# Nanobody design against a probable nicotinate-nucleotide adenylyltransferase

The target is a probable nicotinate-nucleotide adenylyltransferase from Bacteroidota, a member of an enzyme family that helps make NAD. Its site spans helices and loops and mixes charged, polar and hydrophobic side chains.

Target sequence: MRIGLFYGSFNPIHRGHLEIASCFVEHADLEQIWFVVSPQNPLKRDIELLGVENRLELVYAAIGDDEKIKCCEVELGLPKPSFTIDTMKELSKAHPDHEFSIIMGTDNLENLSLWKNYEEILENYRIFAYPRTGYTGGLFKDHPSVTIIDSQLLEVSATMLRDQISKQEFDQWLPSQVAEIIKEKGYYASTK

Starting nanobody: QVQLQESGGGLVQAGGSLRLSCAASGSPIGSADAGWYRQAPGKQREFVAISIDIITKYAGSVKGRFTISRDNAKNTVYLQMNSLEPEDTAVYYCNVEIAYYEYWGQGTQVTVSA

This is the structural model for those sequences.
Amino acid sequence: MRIGLFYGSFNPIHRGHLEIASCFVEHADLEQIWFVVSPQNPLKRDIELLGVENRLELVYAAIGDDEKIKCCEVELGLPKPSFTIDTMKELSKAHPDHEFSIIMGTDNLENLSLWKNYEEILENYRIFAYPRTGYTGGLFKDHPSVTIIDSQLLEVSATMLRDQISKQEFDQWLPSQVAEIIKEKGYYASTK
Amino acid sequence: QVQLQESGGGLVQAGGSLRLSCAASGSPIGSADAGWYRQAPGKQREFVAISIDIITKYAGSVKGRFTISRDNAKNTVYLQMNSLEPEDTAVYYCNVEIAYYEYWGQGTQVTVSA
């Protein structure tokens, strides 16, 4: 099975993540998208953000029983920090019948040379990139392992890819199930 | 090589405003987590503000007075500081996390006189 791995903290998961994932399922040669939830960053432990179990609760609420969009918890069992190359190796070993690809924005693609063992990433895995406004993908945009999805396919979703949103826009970015949990449990109360 | 340069610090009277800038070079900030920290003389560096995706979070002592923002066209992160108090006197540091590596600026001095 061809699986795209969408790495993130998902703090919280929002409509932007879901729309990008749906776009890749619809328009790329990918059968499933797995949201790979990152562990808590120990350098940010003094900043009261949601812990991994609460972020997972929101991810599972957002994806529900979708057949093509899944949650992946593999990084929670890996040494921290969980570098992408190490996660790719662990997943490929655990699932020899799956073909894993990496999903990232063109801003991350421009920074790919800062990633641990990025040459090994490029040699062994496909990268599917979504356009982010102002970022062409840098040195690797034309690499044989890299496919940048057509910006016209994301034009409807482009308003969700802004780098900064207003306080008024925050609630509009949340799926209803996620918004309900956040309200009920008081998540992010100190950030609004 | 990623480098961060803060600017906009200085001397200001209590009740005044300053805007700090953190210009990045060598790589785009993009969607990276970005934040501001500060260190007063004889104290540990403390959290001020952070921007993670759609979330902004502030230390309780600055909430309502300070605003973090970014301008990706200028590859710059900002801290707007209003209603400054003498207790806000510190060296302010910008922080950006790219690919699990943290990058720090050299700091800019903010001094708030009574």
């Amino acid at each position: 099975m061809r699986i795209g791995l969408f790495y993130g903290s998902f703090n919280p998961i929002h409509r932007g993540h879901l729309e990008i994932a749906s776009c890749f399922v619809e328009h790329a040669d990918l059968e499933q998208i797995w949201f790979v939830v990152s562990p808590q960053n120990p350098l940010k432990r003094d900043i009261e953000l949601l812990g991994v179990e609460n972020r997972l609760e929101l991810v599972y609420a957002a994806i529900g029983d979708d057949e093509k969009i899944k949650c992946c918890e593999v990084e929670l069992g890996l040494p921290k920090p969980s570098f992408t190359i190490d996660t790719m190796k662990e997943l490929s070993k655990a699932h020899p019948d799956h073909e894993f690809s990496i999903i990232m924005g063109t801003d991350n693609l421009e920074n790919l040379s800062l990633w641990k063992n990025y040459e090994e990433i490029l040699e062994n895995y496909r990268i599917f990139a979504y356009p982010r406004t102002g970022y062409t993908g840098g040195l690797f945009k034309d690499h044989p392992s890299v496919t940048i999805i057509d910006s016209q396919l994301l034009e409807v979703s482009a308003t969700m890819l802004r780098d900064q949103i207003s306080k008024q826009e925050f609630d509009q970015w949340l799926p209803s199930q996620v918004a309900e949990i956040i309200k009920e449990k008081g998540y992010y109360a100190s950030t609004k | 090589q990623v480098q961060l340069q803060e600017s906009g610090g200085g001397l200001v009277q209590a009740g005044g405003s300053l805007r700090l800038s953190c210009a990045a070079s060598g790589s785009p900030i993009g969607s990276a987590d970005a934040g501001w920290y500060r260190q007063a003389p004889g104290k540990q560096r403390e959290f001020v503000a952070i921007s993670i995706d759609i979330i902004t979070k502030y230390a309780g002592s600055v909430k309502g007075r300070f605003t973090i923002s970014r301008d990706n066209a200028k590859n710059t992160v900002y801290l707007q500081m209003n209603s400054l108090e003498p207790e806000d006197t510190a060296v302010y540091y910008c922080n950006v996390e790219i690919a699990y590596y943290e990058y720090w600026g050299q700091g800019t001095q903010v001094t708030v006189s009574a």

Numbering is sequential along each chain and follows no antibody scheme. All structures, and all judgments of whether binding rises, falls or holds, are computed rather than measured. Each trial changes the parent, the best nanobody so far, which is replaced only when a variant improves on it.

## Trial 1: I54R

For I54R, the prediction is that binding worsens greatly. In the parent, CDR2's I54 nestles among the target's P12, H14, I165, F170 and W173. The variant cannot be placed reliably, probably because a long, charged side chain is a poor match for this largely hydrophobic pocket.

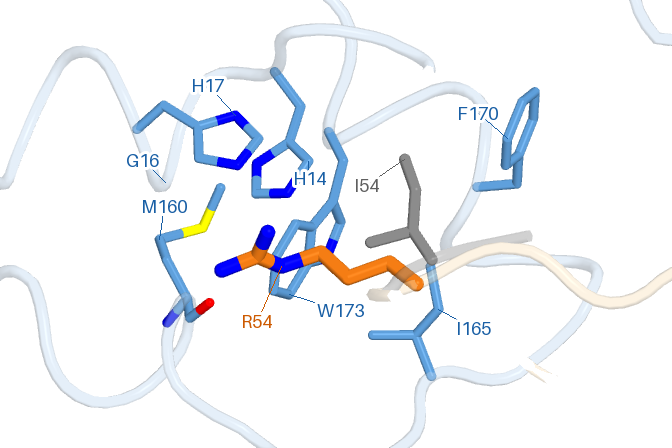
I54R overlaid on the parent's pose near target H14, I165, F170 and W173, with the old side chain gray, the new one orange and target residues blue. Only one of the repeated predictions is pictured each time, with dashes for its possible hydrogen bonds; a bond that most other predictions lack is treated as absent in the text.

## Trial 2: S27Q+D53K

In the S27Q+D53K variant, predicted recognition of the target is far poorer than in the parent. CDR1's S27 originally hydrogen-bonds to target N111, and CDR2's D53 to target H14 and H17. Again no dependable pose emerges. Lysine cannot accept hydrogen bonds from histidines as aspartate can, a plausible cause, though the changes are not separated.

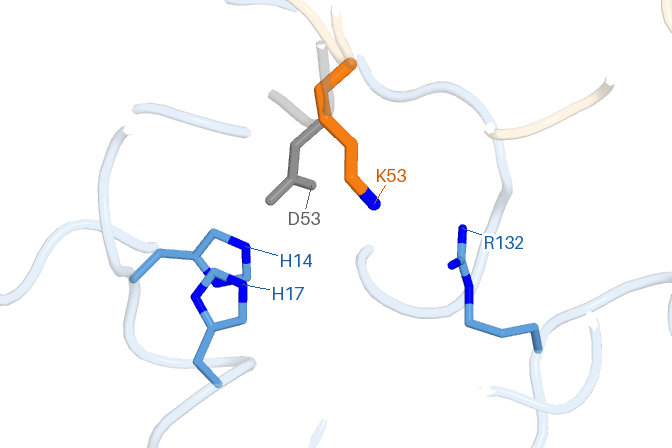
D53K beside target H14, H17 and R132.

## Trial 3: P28Y

The computed effect of P28Y on binding is a large decrease. CDR1's P28 lies against target E110, N111 and Y135, with a backbone hydrogen bond to N111. Tyrosine gives these up and rests on target D107. Hydrogen bonds from the binder's S31 backbone to D107 and from its N72 to Y135 also vanish, suggesting that the bulky ring unseats the loop.

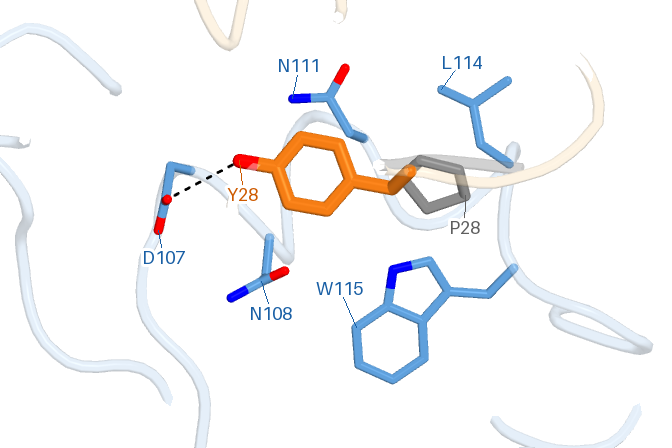
P28Y near target D107, N108 and N111, with the parent overlaid on the new pose.

## Trial 4: K57E+E102D

Consider K57E+E102D, which is predicted to improve binding. In CDR3, the shorter D102 keeps the contact with target L43 and adds a hydrogen bond to target N41. In CDR2, E57 keeps lysine's hydrogen bond to target S190 but loses the one to the backbone of target E48, whose like charge is now close by.

The binder's I52 and W104 also gain packing on target K44 and L43, respectively. These additions may outweigh the repulsion, but neither change can be credited alone. Both carry forward into the new parent.

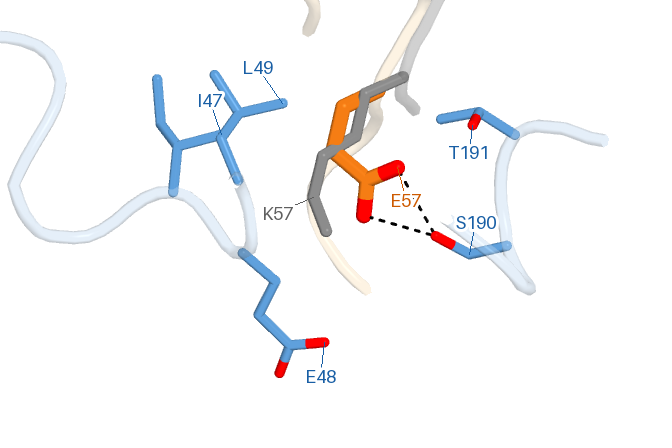
K57E among target I47, E48, S190 and T191.

## Trial 5: Y100R

Modelled binding strength for Y100R is higher than for the parent. CDR3's Y100 rests against target S82 and F83. Arginine still packs against F83, while forming a salt bridge with target E75 and a hydrogen bond to the S82 backbone. Its long stem and charged tip seem to suit a spot with an acid beside an aromatic ring.

The binder's S31 also gains a backbone hydrogen bond to target D163. The parent now carries K57E+Y100R+E102D.

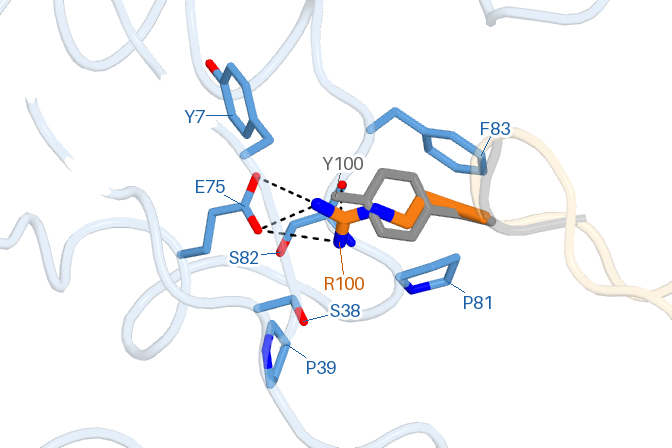
Y100R near target E75, S82 and F83.

## Trial 6: S31K

With S31K, binding is expected to worsen. CDR1's S31 hydrogen-bonds to target D107 through both side chain and backbone, and to target D163 through its backbone. Lysine keeps only the backbone bond to D107 and presses against D163 and target R132. Crowding and the like charge of R132 probably offset any attraction to the acids.

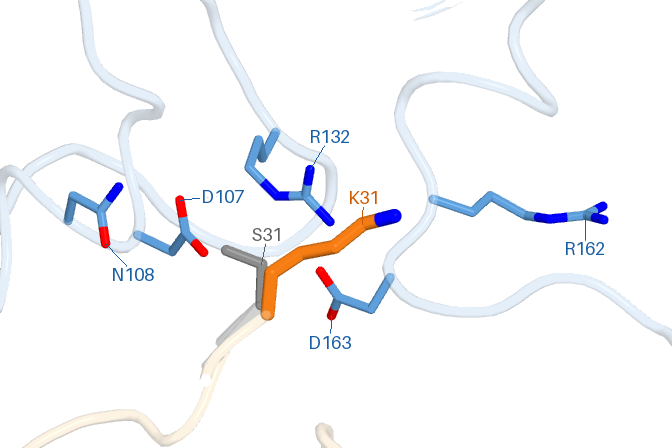
S31K among target D107, R132 and D163.

## Trial 7: A99M

The A99M variant is predicted to recognize the target less well than the parent. In CDR3, methionine leans on target W115 just as alanine does. Elsewhere, binder I55 and E57 gain contact with target T191, while S31 loses its bond to D163. Space may be tight, but the contacts offer no clear explanation.

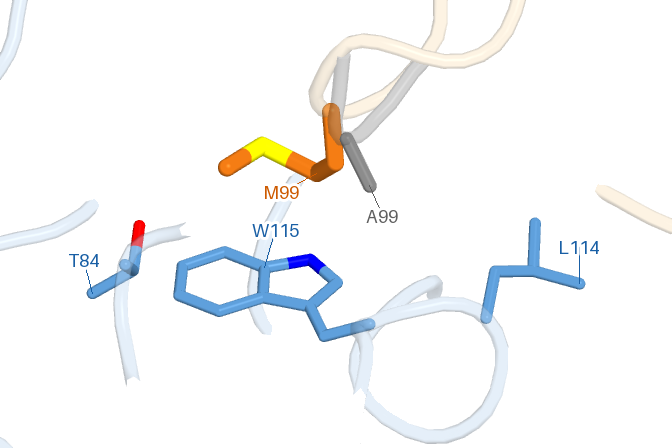
A99M beside target L114 and W115.

## Trial 8: S27F+T56S

The calculated result for S27F+T56S is a steep drop in binding. Both positions are peripheral: residue 27 only grazes target N111 and L114 before and after, and CDR2's residue 56 trades a glancing contact with target K167 for one with T191.

CDR1 rearranges, however. P28 loses its hold on N111 and S31 its backbone bond to D107, despite new loop contacts with the target. Phenylalanine may disturb the loop, though its effect is not isolated.

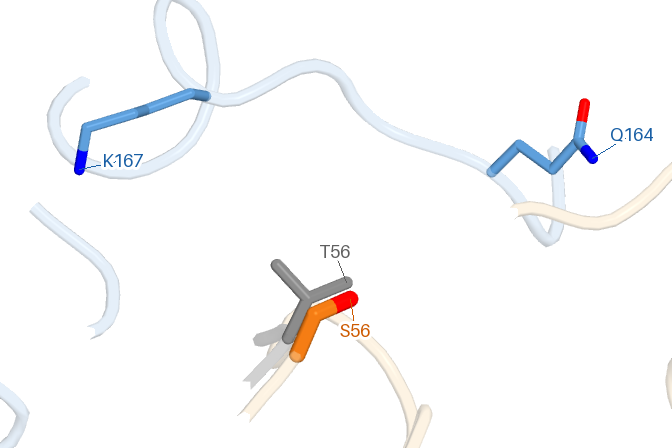
T56S near target Q164 and K167.

## Trial 9: D33Y+Y103F

Take D33Y+Y103F, which the modelling expects to weaken binding sharply. CDR1's D33 forms a salt bridge with target K44, whereas tyrosine merely packs against K44 and target S9. In CDR3, residue 103 loses its faint touch on target L114, and nearby W104 leaves target L43. The missing charge pair is a likely contributor.

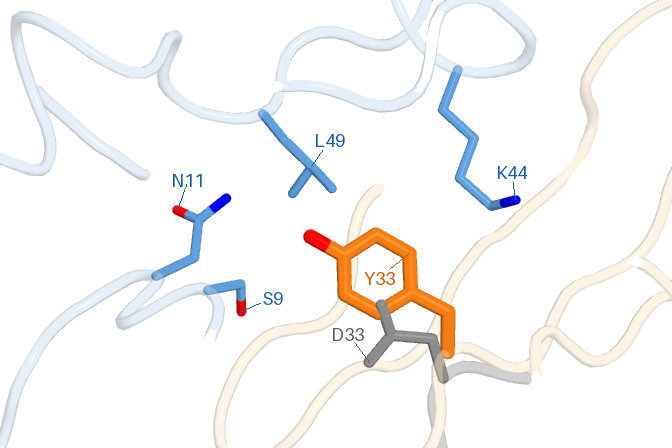
D33Y near target S9 and K44.

## Trial 10: D53S+I54V

Predicted binding for D53S+I54V falls far below the parent's. Serine does not sustain aspartate's hydrogen bonds to target H14 and H17. Valine still reaches target I165 and F170 but no longer P12, H14 or W173, and the nanobody shifts. Shortening both side chains appears to loosen a CDR2 anchor, with each one's share unknown.

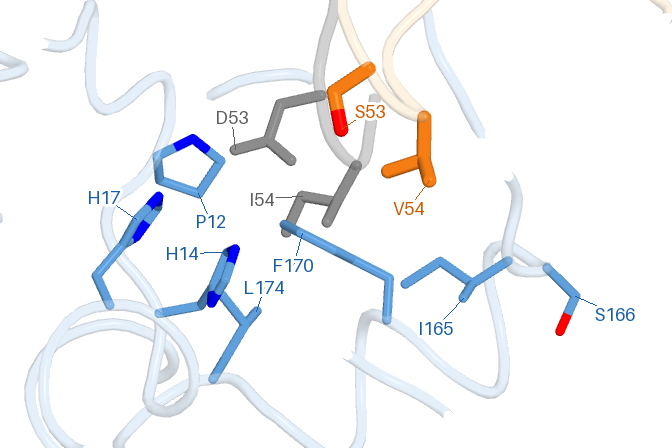
D53S+I54V near target P12, H14, H17, I165 and F170.

## Trial 11: E57G+D102N

For E57G+D102N, the prediction is that binding roughly holds. Glycine gives up the hydrogen bond to target S190 but also removes the like charge near E48. N102 lies against target L43 without aspartate's bond to N41. Losses and relief may cancel, or these bonds may matter little. The parent stays.

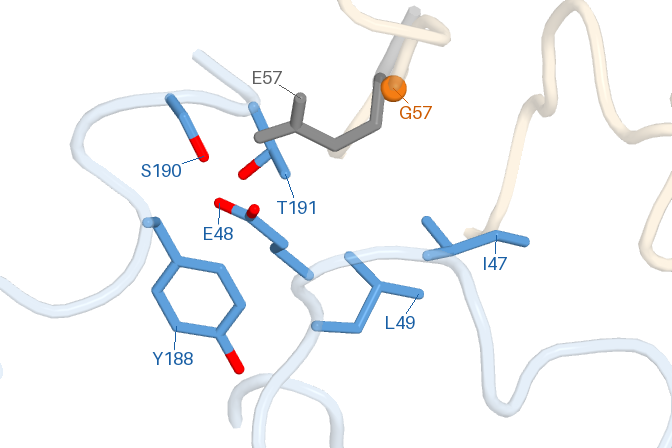
E57G near target E48, S190 and T191.

## Trial 12: D33K

In the D33K variant, computed recognition is poorer than in the parent. Lysine still packs against target K44 and finds a hydrogen bond to target S9, but the salt bridge is gone, as is binder D102's bond to N41. With trial 9, this suggests that K44 favors an acidic partner here.

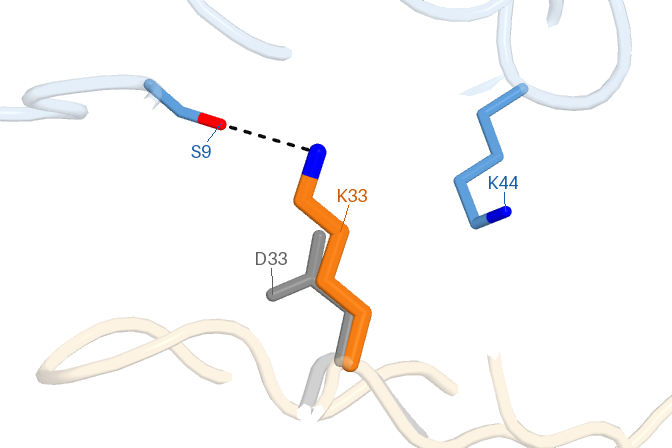
D33K beside target S9 and K44.

## Trial 13: I55F+Y101R

The expected effect of I55F+Y101R is a decrease in binding. In CDR2, phenylalanine meets the same target residues as isoleucine: L49, F170 and Y188. In CDR3, arginine keeps tyrosine's contact with target F83 and adds a hydrogen bond to the backbone of target L114. These contacts do not account for the decline.

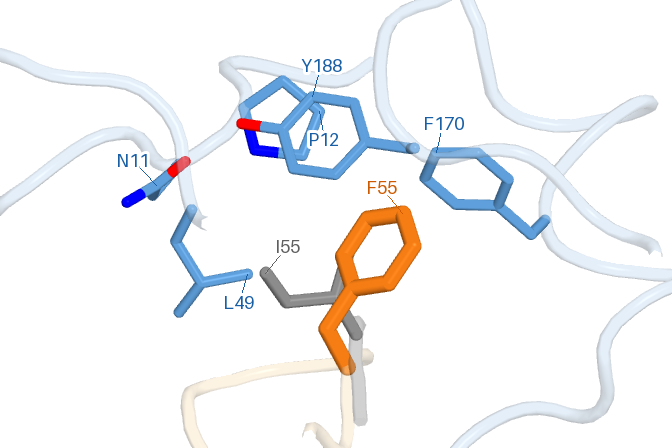
I55F among target L49, F170 and Y188.

## Trial 14: P28E+Y103R

Consider P28E+Y103R, which leaves predicted binding about the same. Glutamate keeps the backbone bond to target N111 and the packing on Y135, although it stops packing on N111 and approaches the like charge of E110. R103, like tyrosine, only brushes target L114. Proline thus seems replaceable when the loop keeps its footing. Neither change is retained.

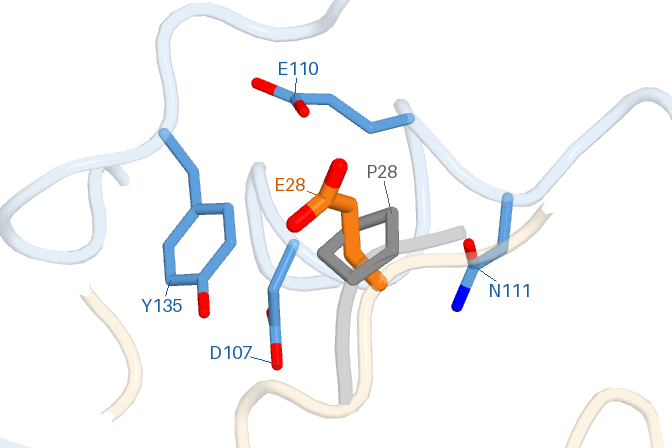
P28E near target E110, N111 and Y135.

## Trial 15: S27V+S31T

Binding for S27V+S31T is modelled as weaker than for the parent. Valine makes fuller contact with target N111 and L114 than serine does. T31 preserves the hydrogen bonds to target D107, but presses on R132 and D163 and loses the backbone bond to D163. As with lysine, extra bulk at position 31 may be unwelcome, although V27 could contribute.

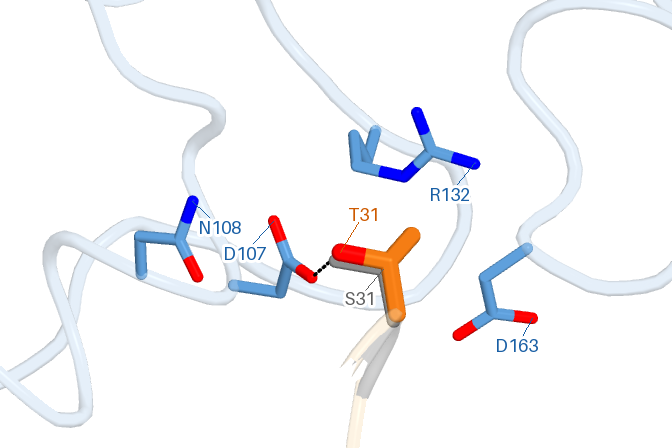
S31T among target D107, R132 and D163.

## Trial 16: T56N

With T56N, binding is expected to stay roughly level. Threonine skims target K167, while asparagine makes a backbone hydrogen bond to target T191, which binder I55 and E57 now also contact. S31's bond to D163 disappears, as in other neutral trials, so it seems dispensable. The parent is unchanged.

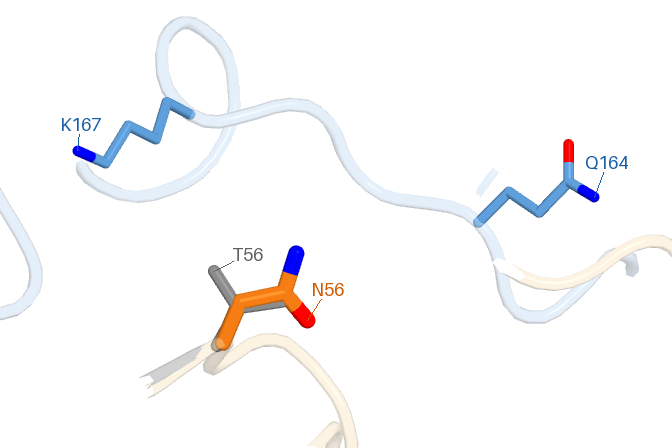
T56N near target Q164 and K167.

## Trial 17: P28Q+I98K

The P28Q+I98K variant is predicted to recognize the target far less well than the parent. Q28 keeps the backbone bond to target N111 and the packing on Y135, much as the tolerated glutamate does. CDR3's K98 rests on N111, as isoleucine does. Placing a charge at position 98 may be costly, but the contacts do not settle the cause.

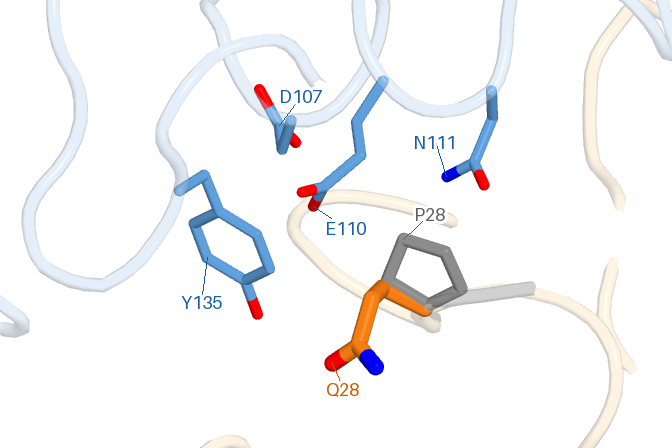
P28Q near target E110, N111 and Y135.

## The resulting design

The best design overall is K57E+Y100R+E102D. It is predicted to bind far better than the starting nanobody, with a confidently modelled interface.

Final nanobody: QVQLQESGGGLVQAGGSLRLSCAASGSPIGSADAGWYRQAPGKQREFVAISIDIITEYAGSVKGRFTISRDNAKNTVYLQMNSLEPEDTAVYYCNVEIARYDYWGQGTQVTVSA

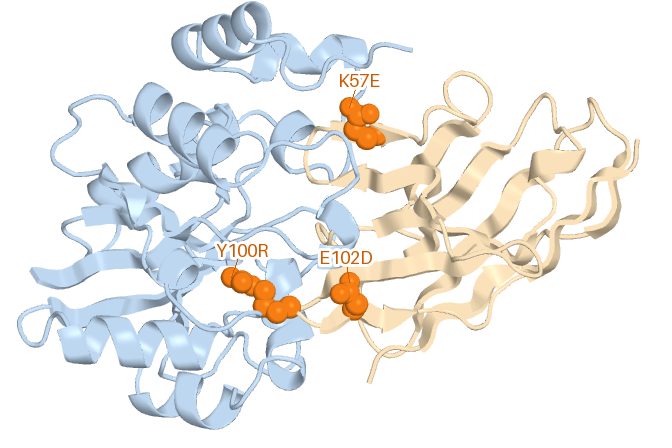
The final complex, with the target pale blue, the nanobody pale orange and the side chains that differ from the start as orange spheres.

## What this target wants

The predictions favor a CDR2 anchor in which isoleucine at 54 fills the target's P12, I165, F170 and W173 pocket, and aspartate at 53 meets H14 and H17. Binder I55 covers neighboring hydrophobic surface. In CDR1, they favor a small serine at 31 against target D107, an acid at 33 facing K44, and a residue at 28 that preserves the backbone bond to N111.

In CDR3, arginine at 100, reaching target E75 while lying on F83, is the only change predicted to help on its own. Alanine is preferred to methionine at 99, against target W115, and binder E97 also pairs with K44. E57 and D102 are favored as a pair, though they and positions 56 and 103 appear to allow some variation.

The models argue against charge in the pocket around position 54, shortening 53 and 54 together, losing the acid at 33, and bulk at 28 or 31. Larger residues at 27 and lysine at 98 are suspect, but appear only in combinations. An added contact does not by itself predict stronger binding, so each change is best judged by whether these anchors survive.